# Side-chain swaps in a nanobody against an actinomycete secreted protein

Target, a secreted protein from Actinomycetes (possibly one domain of it): MRYLSIPFAVLAAGACLSFATPAGATSTPVSAPAAVDGYQVVTLPNANVPNFQRRTVTCPAGKRVIGGGAEAQGNEAILVGSFPTPSGNGWIGLGRQTGNSTVGISVFAICANA

Starting nanobody (VHH): EVQLVESGGGLVQAGDSLRLSCTASGRLPSNYLLAWFRQAPGKEREFVSVILVSRGITDYADSVRGRFSISADSAKNTVYLQMNSLKPEDTAVYYCAVQDFNNPSDLPLQDAMEHWGQGTQVTVSS

Structure prediction before any mutation:
Amino acid sequence: MRYLSIPFAVLAAGACLSFATPAGATSTPVSAPAAVDGYQVVTLPNANVPNFQRRTVTCPAGKRVIGGGAEAQGNEAILVGSFPTPSGNGWIGLGRQTGNSTVGISVFAICANA
Amino acid sequence: EVQLVESGGGLVQAGDSLRLSCTASGRLPSNYLLAWFRQAPGKEREFVSVILVSRGITDYADSVRGRFSISADSAKNTVYLQMNSLKPEDTAVYYCAVQDFNNPSDLPLQDAMEHWGQGTQVTVSS
């Protein structure tokens, strides 16, 4: 069984016997956990590129990368690298396979509003 | 900035071996790719071999696979290209080049290189 749980904590203003005990602070109303604003996965689908050639996927304008990944496909393929762009708006993937000058690479970025 | 010096070229006979060296000086990135390219007379420069120095991951052009071997000595900032079973078609000027591993460019490897050596001549006679 899978559950989606939203932590909940609540509060109300205390009674205003403020004439008496002012600092009996009320807790703030419980807010729902924030969703990741502008969450979007963008993907650069698998394509053959030369070994060691980078493939870069970029988040849409106004978004930043918050995660990503890549896959290398081929004969004894190695994912050589998977990391964010220095600008923080995309993801880089590269790899190589054995016995061929090209390798299949796919890349995805997880994007969110800045 | 970064300077690259190739050495070890020369005149040899078919079937011989040579070892080229590429020694780097200046401020190298902590993680870099080093590649060898070659250019024969009247031909376009072509990829020979590459190494990601930090992890020792390599690749080779099909024309040299099984005959050439790339390796690094990080303590000396030097990368070697061991060339065995040399053929006349291996005759070329050999260049080393480097690229910061985190370079975001999608350009082909040769076009993404940031620093180039001056080259060393390899001549293989019949």

Residues are numbered sequentially along each chain, without an antibody scheme. Nothing here was measured; every structure and outcome is a computed prediction.

The target site comprised strand residues Arg55, Thr56, Ile78, Leu79, Val80, Phe83, Pro84, Ile92, Leu94 and Arg96, with loop residues Asn51 to Arg54, Thr85 and Pro86. In the starting model, binder Leu33 in CDR1 and Val50, Ile57 and Asp59 in CDR2 gathered around target Phe52. CDR3 made backbone hydrogen bonds to target Gln53, Arg54 and Thr56. Each variant was compared with its parent, the best design at that point.

## 1. D100V and D106Y

Modelling D100V with D106Y suggested far poorer binding. In the parent, binder Asp106 hydrogen-bonded to both the side chain and backbone of target Thr56 and lay against target Arg55, while binder Asp100 only grazed target Arg54. The variant could not be placed reliably, so its contacts were unknown. Removing two CDR3 acids beside two target arginines may have been costly.

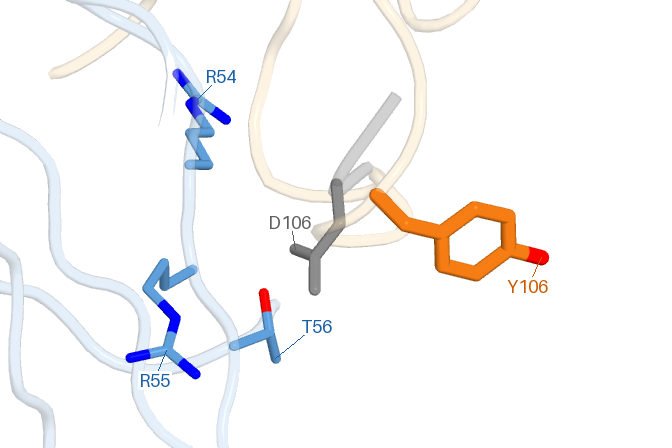
Close-up of D106Y, with the old side chain gray, the new one orange, and target Arg54, Arg55 and Thr56 blue. The close-ups each come from a single predicted structure, whose polar contacts are dashed; the text follows the consensus of the predictions, so the two can differ.

## 2. F101K and N103A

Following F101K and N103A, the complex showed impaired predicted binding. Binder Phe101 had covered target Val80, Phe83 and Leu94. Lysine kept the backbone hydrogen bond to target Arg54 but gave up this packing, and its charge probably suited the hydrophobic patch poorly. Binder position 103 also lost its backbone bond to target Arg54, and binder Arg55 its bond to target Val80, so the cost could not be assigned to one swap.

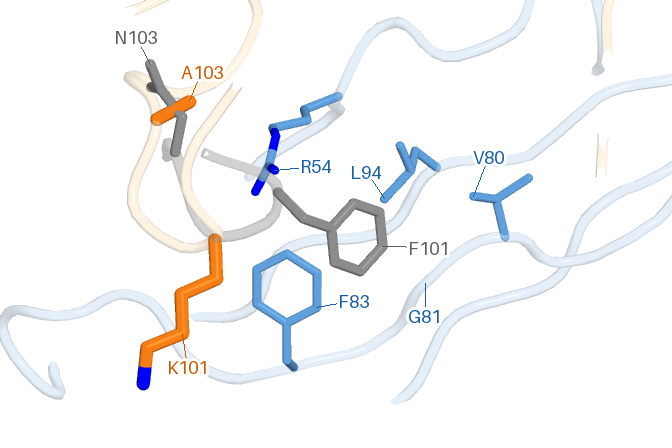
Close-up of F101K and N103A with target Arg54, Val80, Gly81, Phe83 and Leu94.

## 3. N102R and S105N

With N102R and S105N, the model indicated, binding would probably improve. Binder Asn102 had only brushed the target, whereas Arg102 rested on target Phe83, plausibly because a long side chain with a flat, cationic tip suits an aromatic ring. Binder position 105 stayed at the fringe of target Arg54, and binder Asp106 gained packing against that arginine. Both swaps were carried forward.

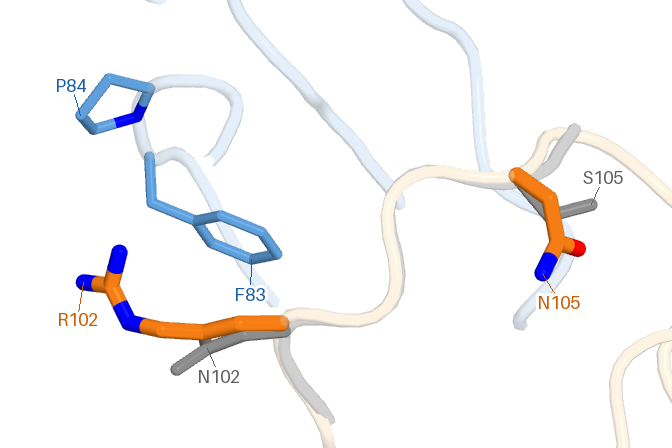
Close-up of N102R and S105N with target Phe83 and Pro84.

## 4. Q99V and F101V

The binder bearing Q99V and F101V was predicted to engage the target more tightly than the parent. Binder position 99 gave up a hydrogen bond to target Arg54. Binder Phe101 had spanned target Val80, Gly81, Phe83 and Leu94; valine packed against target Arg54 and Phe83 and kept the backbone bond to Arg54.

Elsewhere, binder Leu52 settled on target Val80, binder Arg55 bonded to the backbone of target Leu79, and binder Pro104 packed against target Thr56. Smaller hydrophobic side chains may have let the loops seat more closely. This variant became the parent.

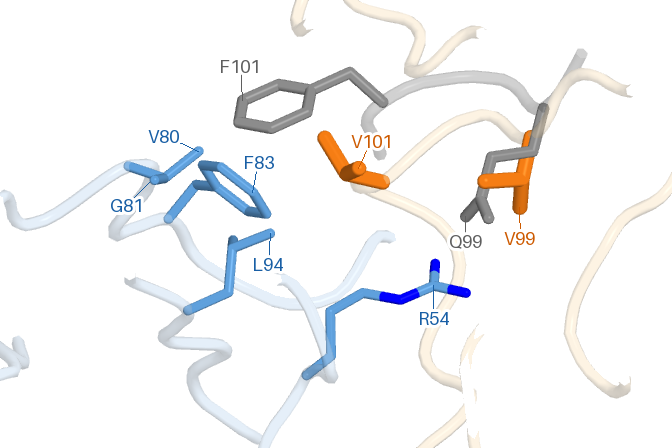
Close-up of F101V and Q99V with target Arg54, Val80, Gly81, Phe83 and Leu94.

## 5. V101F and D106W

The V101F, D106W variant was computed to be a far weaker binder than the parent. Binder Phe101 regained its hydrophobic patch but lost the backbone bond to target Arg54, and the three contacts gained elsewhere in variant 4 disappeared. Binder Trp106 kept only a backbone bond to target Gln53, losing the aspartate's packing and both bonds to target Thr56. Since earlier parents had accommodated phenylalanine, the tryptophan probably contributed much of the loss.

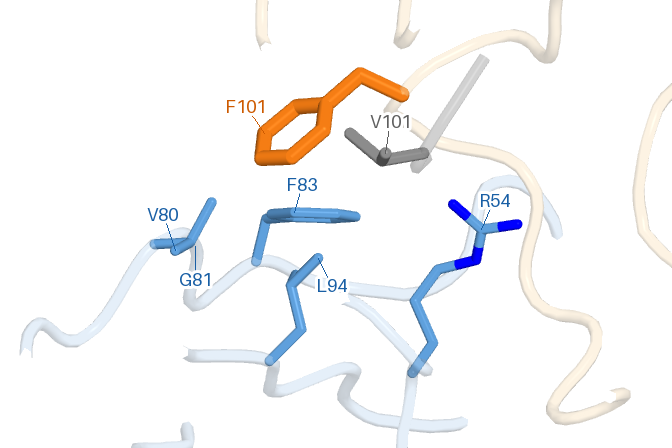
Close-up of V101F with target Arg54, Val80, Gly81, Phe83 and Leu94.

## 6. R55H and V99I

The pair R55H and V99I underperformed the parent in the prediction. Binder Arg55 in CDR2 had hydrogen-bonded to the backbone of target Leu79 and Val80. Histidine, presumably too short to reach, made no lasting contact. New packing of binder Ile99 on target Arg54 and binder Leu109 on target Phe52 apparently did not compensate.

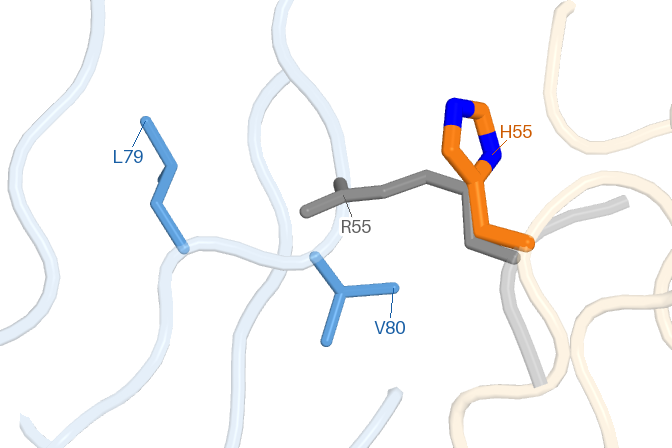
Close-up of R55H with target Leu79 and Val80.

## 7. V99F and D100S

Modelling V99F with D100S pointed to much poorer binding. Binder Val99 had lightly touched target Arg54, to which the backbone of binder Asp100 was bonded. No dependable arrangement of the complex emerged. Crowding by the ring and loss of the acid were both possible causes, but there were no contacts to test either idea.

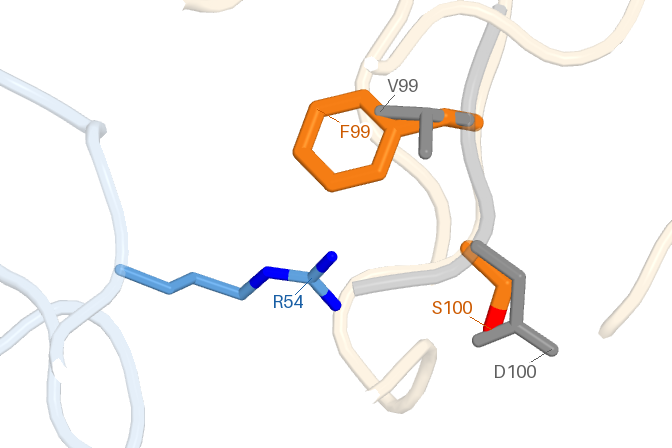
Close-up of D100S and V99F with target Arg54.

## 8. L52Y and D59E

After L52Y and D59E, predicted binding was impaired. Binder Tyr52 lay on target Val80 as leucine had, and binder Glu59 kept the aspartate's hydrogen bond to target Asn51 and its packing on target Asn51 and Phe52. Both CDR2 side chains grew, but their unchanged contacts did not explain the decline.

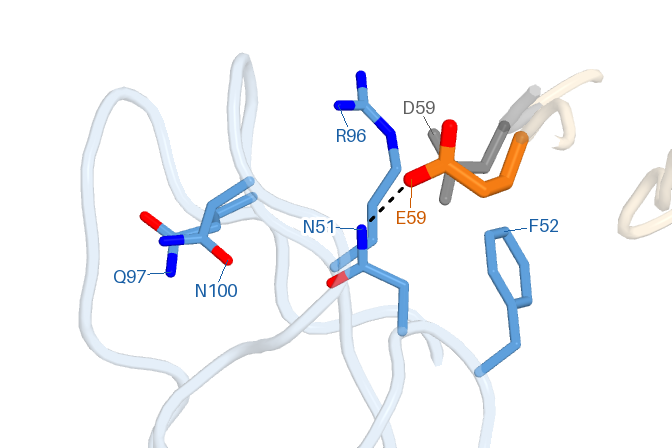
Close-up of D59E with target Asn51, Phe52, Arg96, Gln97 and Asn100.

## 9. L107S and E114D

With L107S and E114D, binding was expected to improve. Binder position 107 only skimmed target Gln53 before and after, and position 114 had no persistent contact in either form. Target Arg54 gained a bond from the backbone of binder Ala112 and lost one from binder Val101. The direct contacts offered no explanation, though CDR3 may have shifted its shape. Both swaps passed into the new parent.

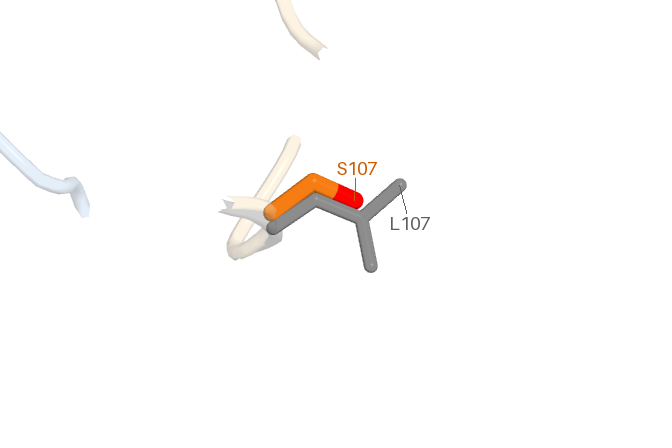
Close-up of L107S, with no target residue near enough to be drawn.

## 10. D100E and D106Q

The binder carrying D100E and D106Q was modelled as engaging less tightly than the parent. Binder Gln106 kept its bond to the backbone of target Thr56 but lost the one to its side chain, along with packing on target Arg54. That arginine also lost backbone bonds from binder positions 100 and 112 and packing from binder Val101. The shorter aspartates probably fitted this basic, polar stretch better.

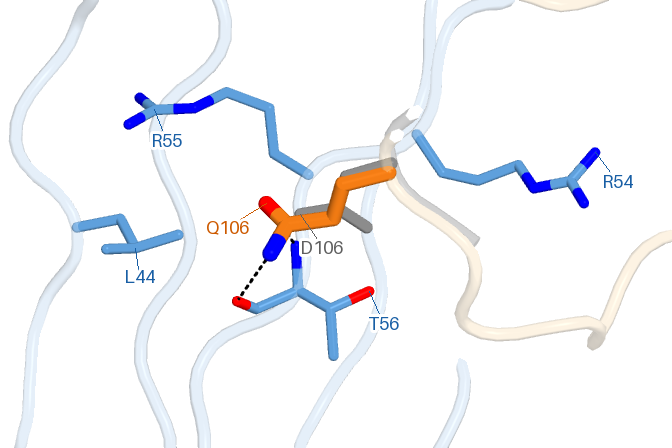
Close-up of D106Q with target Leu44, Arg54, Arg55 and Thr56.

## 11. D100Q and S107Q

The D100Q, S107Q variant was a weaker predicted binder than the parent. Binder Gln100 retained the backbone bond to target Arg54, and binder Gln107, like serine, hardly reached target Gln53. Binder Val101 regained its bond to target Arg54 but left target Leu94, and binder Ala112 lost its bond to the arginine. The lost charge or a shifted loop might have been responsible.

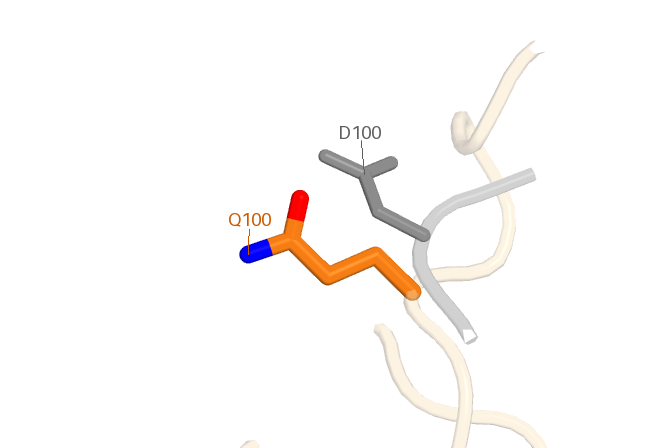
Close-up of D100Q, with no target residue close enough to show.

## 12. D100E and N105F

Together, D100E and N105F fell far below the parent in the prediction. The backbone of binder Asn105 had been bonded to target Arg54, which Phe105 scarcely touched. Binder Glu100 kept its own backbone bond, but the arginine lost contacts with binder Val101 and Ala112. The loop's hold on target Arg54 seemed to loosen, although neither swap was tested alone.

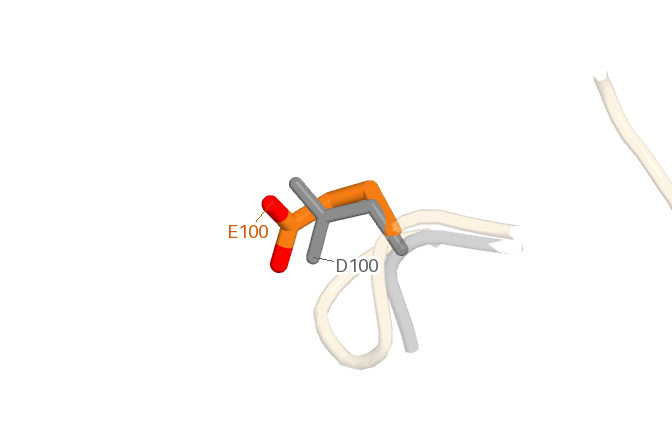
Close-up of D100E, with no target residue within drawing range.

## 13. L52V and A112W

Modelling L52V with A112W suggested far poorer binding. Binder Val52 packed against target Phe52 and Val80, where leucine in this parent only grazed the latter. Binder Trp112 leaned on target Arg54 in place of alanine's backbone bond. Meanwhile binder Thr58 lost its bond to target Arg96, and binder Asp106 its packing on target Arg54 and Arg55. The bulky indole may have pushed the binder out of position.

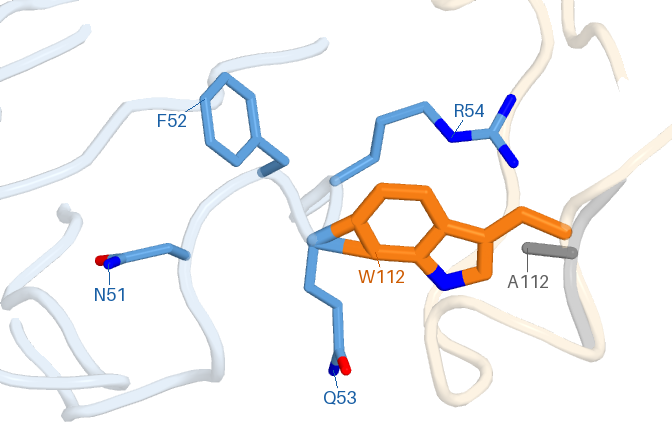
Close-up of A112W, with the old binder laid onto the new pose, beside target Asn51, Phe52, Gln53 and Arg54.

## 14. L33I and D106Q

Following L33I and D106Q, the complex showed impaired computed binding. Binder Ile33 met target Phe52 as leucine had. Binder Gln106 again lost the side-chain bond to target Thr56 and the packing on target Arg54, while binder Val101 and Pro104 also shed packing. The resemblance to variant 10 supported a preference for aspartate at position 106.

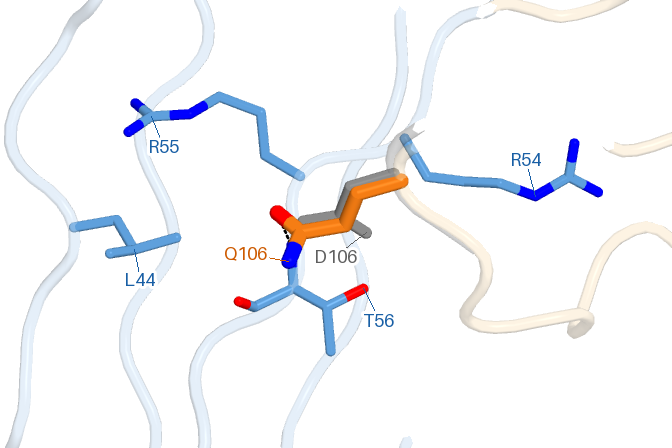
Close-up of D106Q beside target Leu44, Arg54, Arg55 and Thr56.

## 15. L33W and S107H

With L33W and S107H, binding was predicted to be severely compromised. Binder Leu33 had been one of several residues around target Phe52, and binder Ser107 had lain at the edge of target Gln53. The modelled complex was too uncertain to read, so overcrowding by tryptophan remained a conjecture.

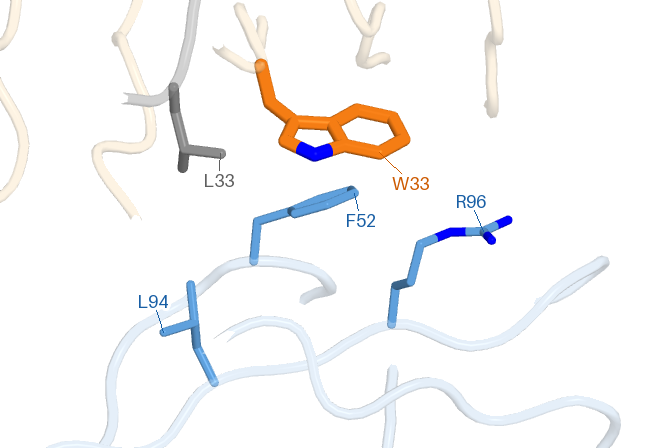
Close-up of L33W with target Phe52, Leu94 and Arg96.

## 16. L52F and N103Y

The binder bearing L52F and N103Y was predicted to engage about as tightly as the parent. Phenylalanine at binder position 52 turned a glancing touch on target Val80 into packing. Binder Tyr103 kept the backbone bond to target Arg54 and added packing on target Pro86. The extra contact brought no net benefit, and the parent was retained.

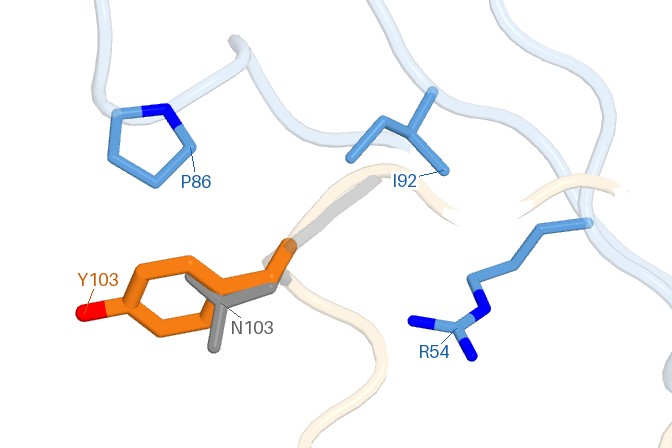
Close-up of N103Y with target Arg54, Pro86 and Ile92.

## 17. L52K and D100E

The L52K, D100E variant was computed to be a much weaker binder than the parent. Where leucine had only brushed target Val80, binder Lys52 packed against it and bonded to its backbone. Binder Arg55 lost its own bond there, perhaps through competition between the two cations. Target Arg54 lost the backbone bond from binder position 100 and packing from binder Val101, and binder Pro104 came off target Thr56.

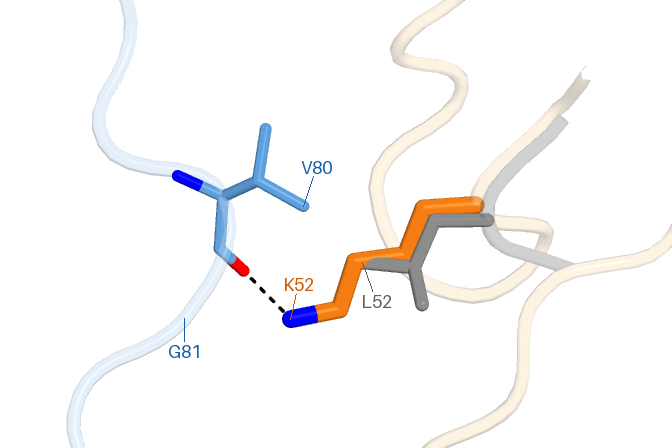
Close-up of L52K with target Val80 and Gly81.

## The resulting design

The best design was variant 9, carrying Q99V, F101V, N102R, S105N, L107S and E114D, all in CDR3. It was predicted to bind far better than the start, with a confidently modelled interface.

Final sequence: EVQLVESGGGLVQAGDSLRLSCTASGRLPSNYLLAWFRQAPGKEREFVSVILVSRGITDYADSVRGRFSISADSAKNTVYLQMNSLKPEDTAVYYCAVVDVRNPNDSPLQDAMDHWGQGTQVTVSS

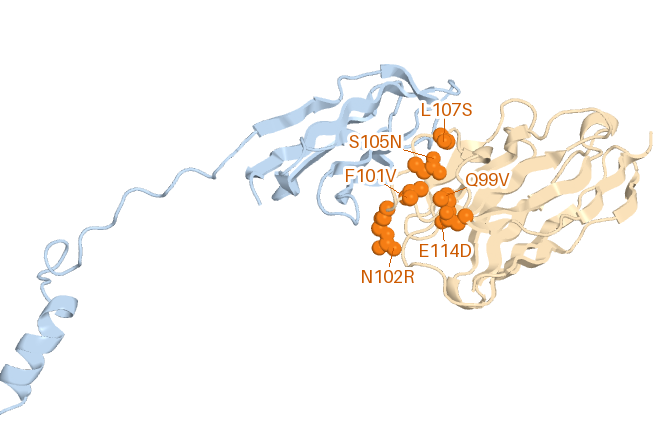
The whole final complex, with the target pale blue, the binder pale orange, and side chains that differ from the start as orange spheres.

## What this target wants from a binder

The predictions favored a CDR3 that surrounded target Arg54 with backbone hydrogen bonds, here from binder Asp100, Asn103, Asn105 and Ala112. Binder Asp106 supplied a short acid that bonded to target Thr56 beside two arginines. Every variant that replaced binder Asp100 or Asp106 fared worse, even with glutamate or glutamine. Swaps always came in pairs, however, so preferences at single positions remain inferences.

On the hydrophobic patch, the models favored a compact valine at binder position 101, paired with Val99. Binder Arg102 lay on target Phe83, and binder Pro104 on target Thr56, Thr85 and Ile92. Binder Ser107 and Asp114 were favored together despite little direct contact.

Outside CDR3, the preferred design kept modestly sized binder Leu33, Val50 and Asp59 around target Phe52. Binder Ile57 covered target Ile78, Val80 and Arg96, the backbone of binder Thr58 bonded to that arginine, and the long binder Arg55 reached the backbone of target Leu79 and Val80.

The predictions argued against lysine at binder positions 52 and 101, histidine at 55, and large aromatics at 33, 99, 105, 106 and 112. Rings at binder positions 52 and 103 were tolerated in one pairing, but added packing was no guarantee of better predicted binding.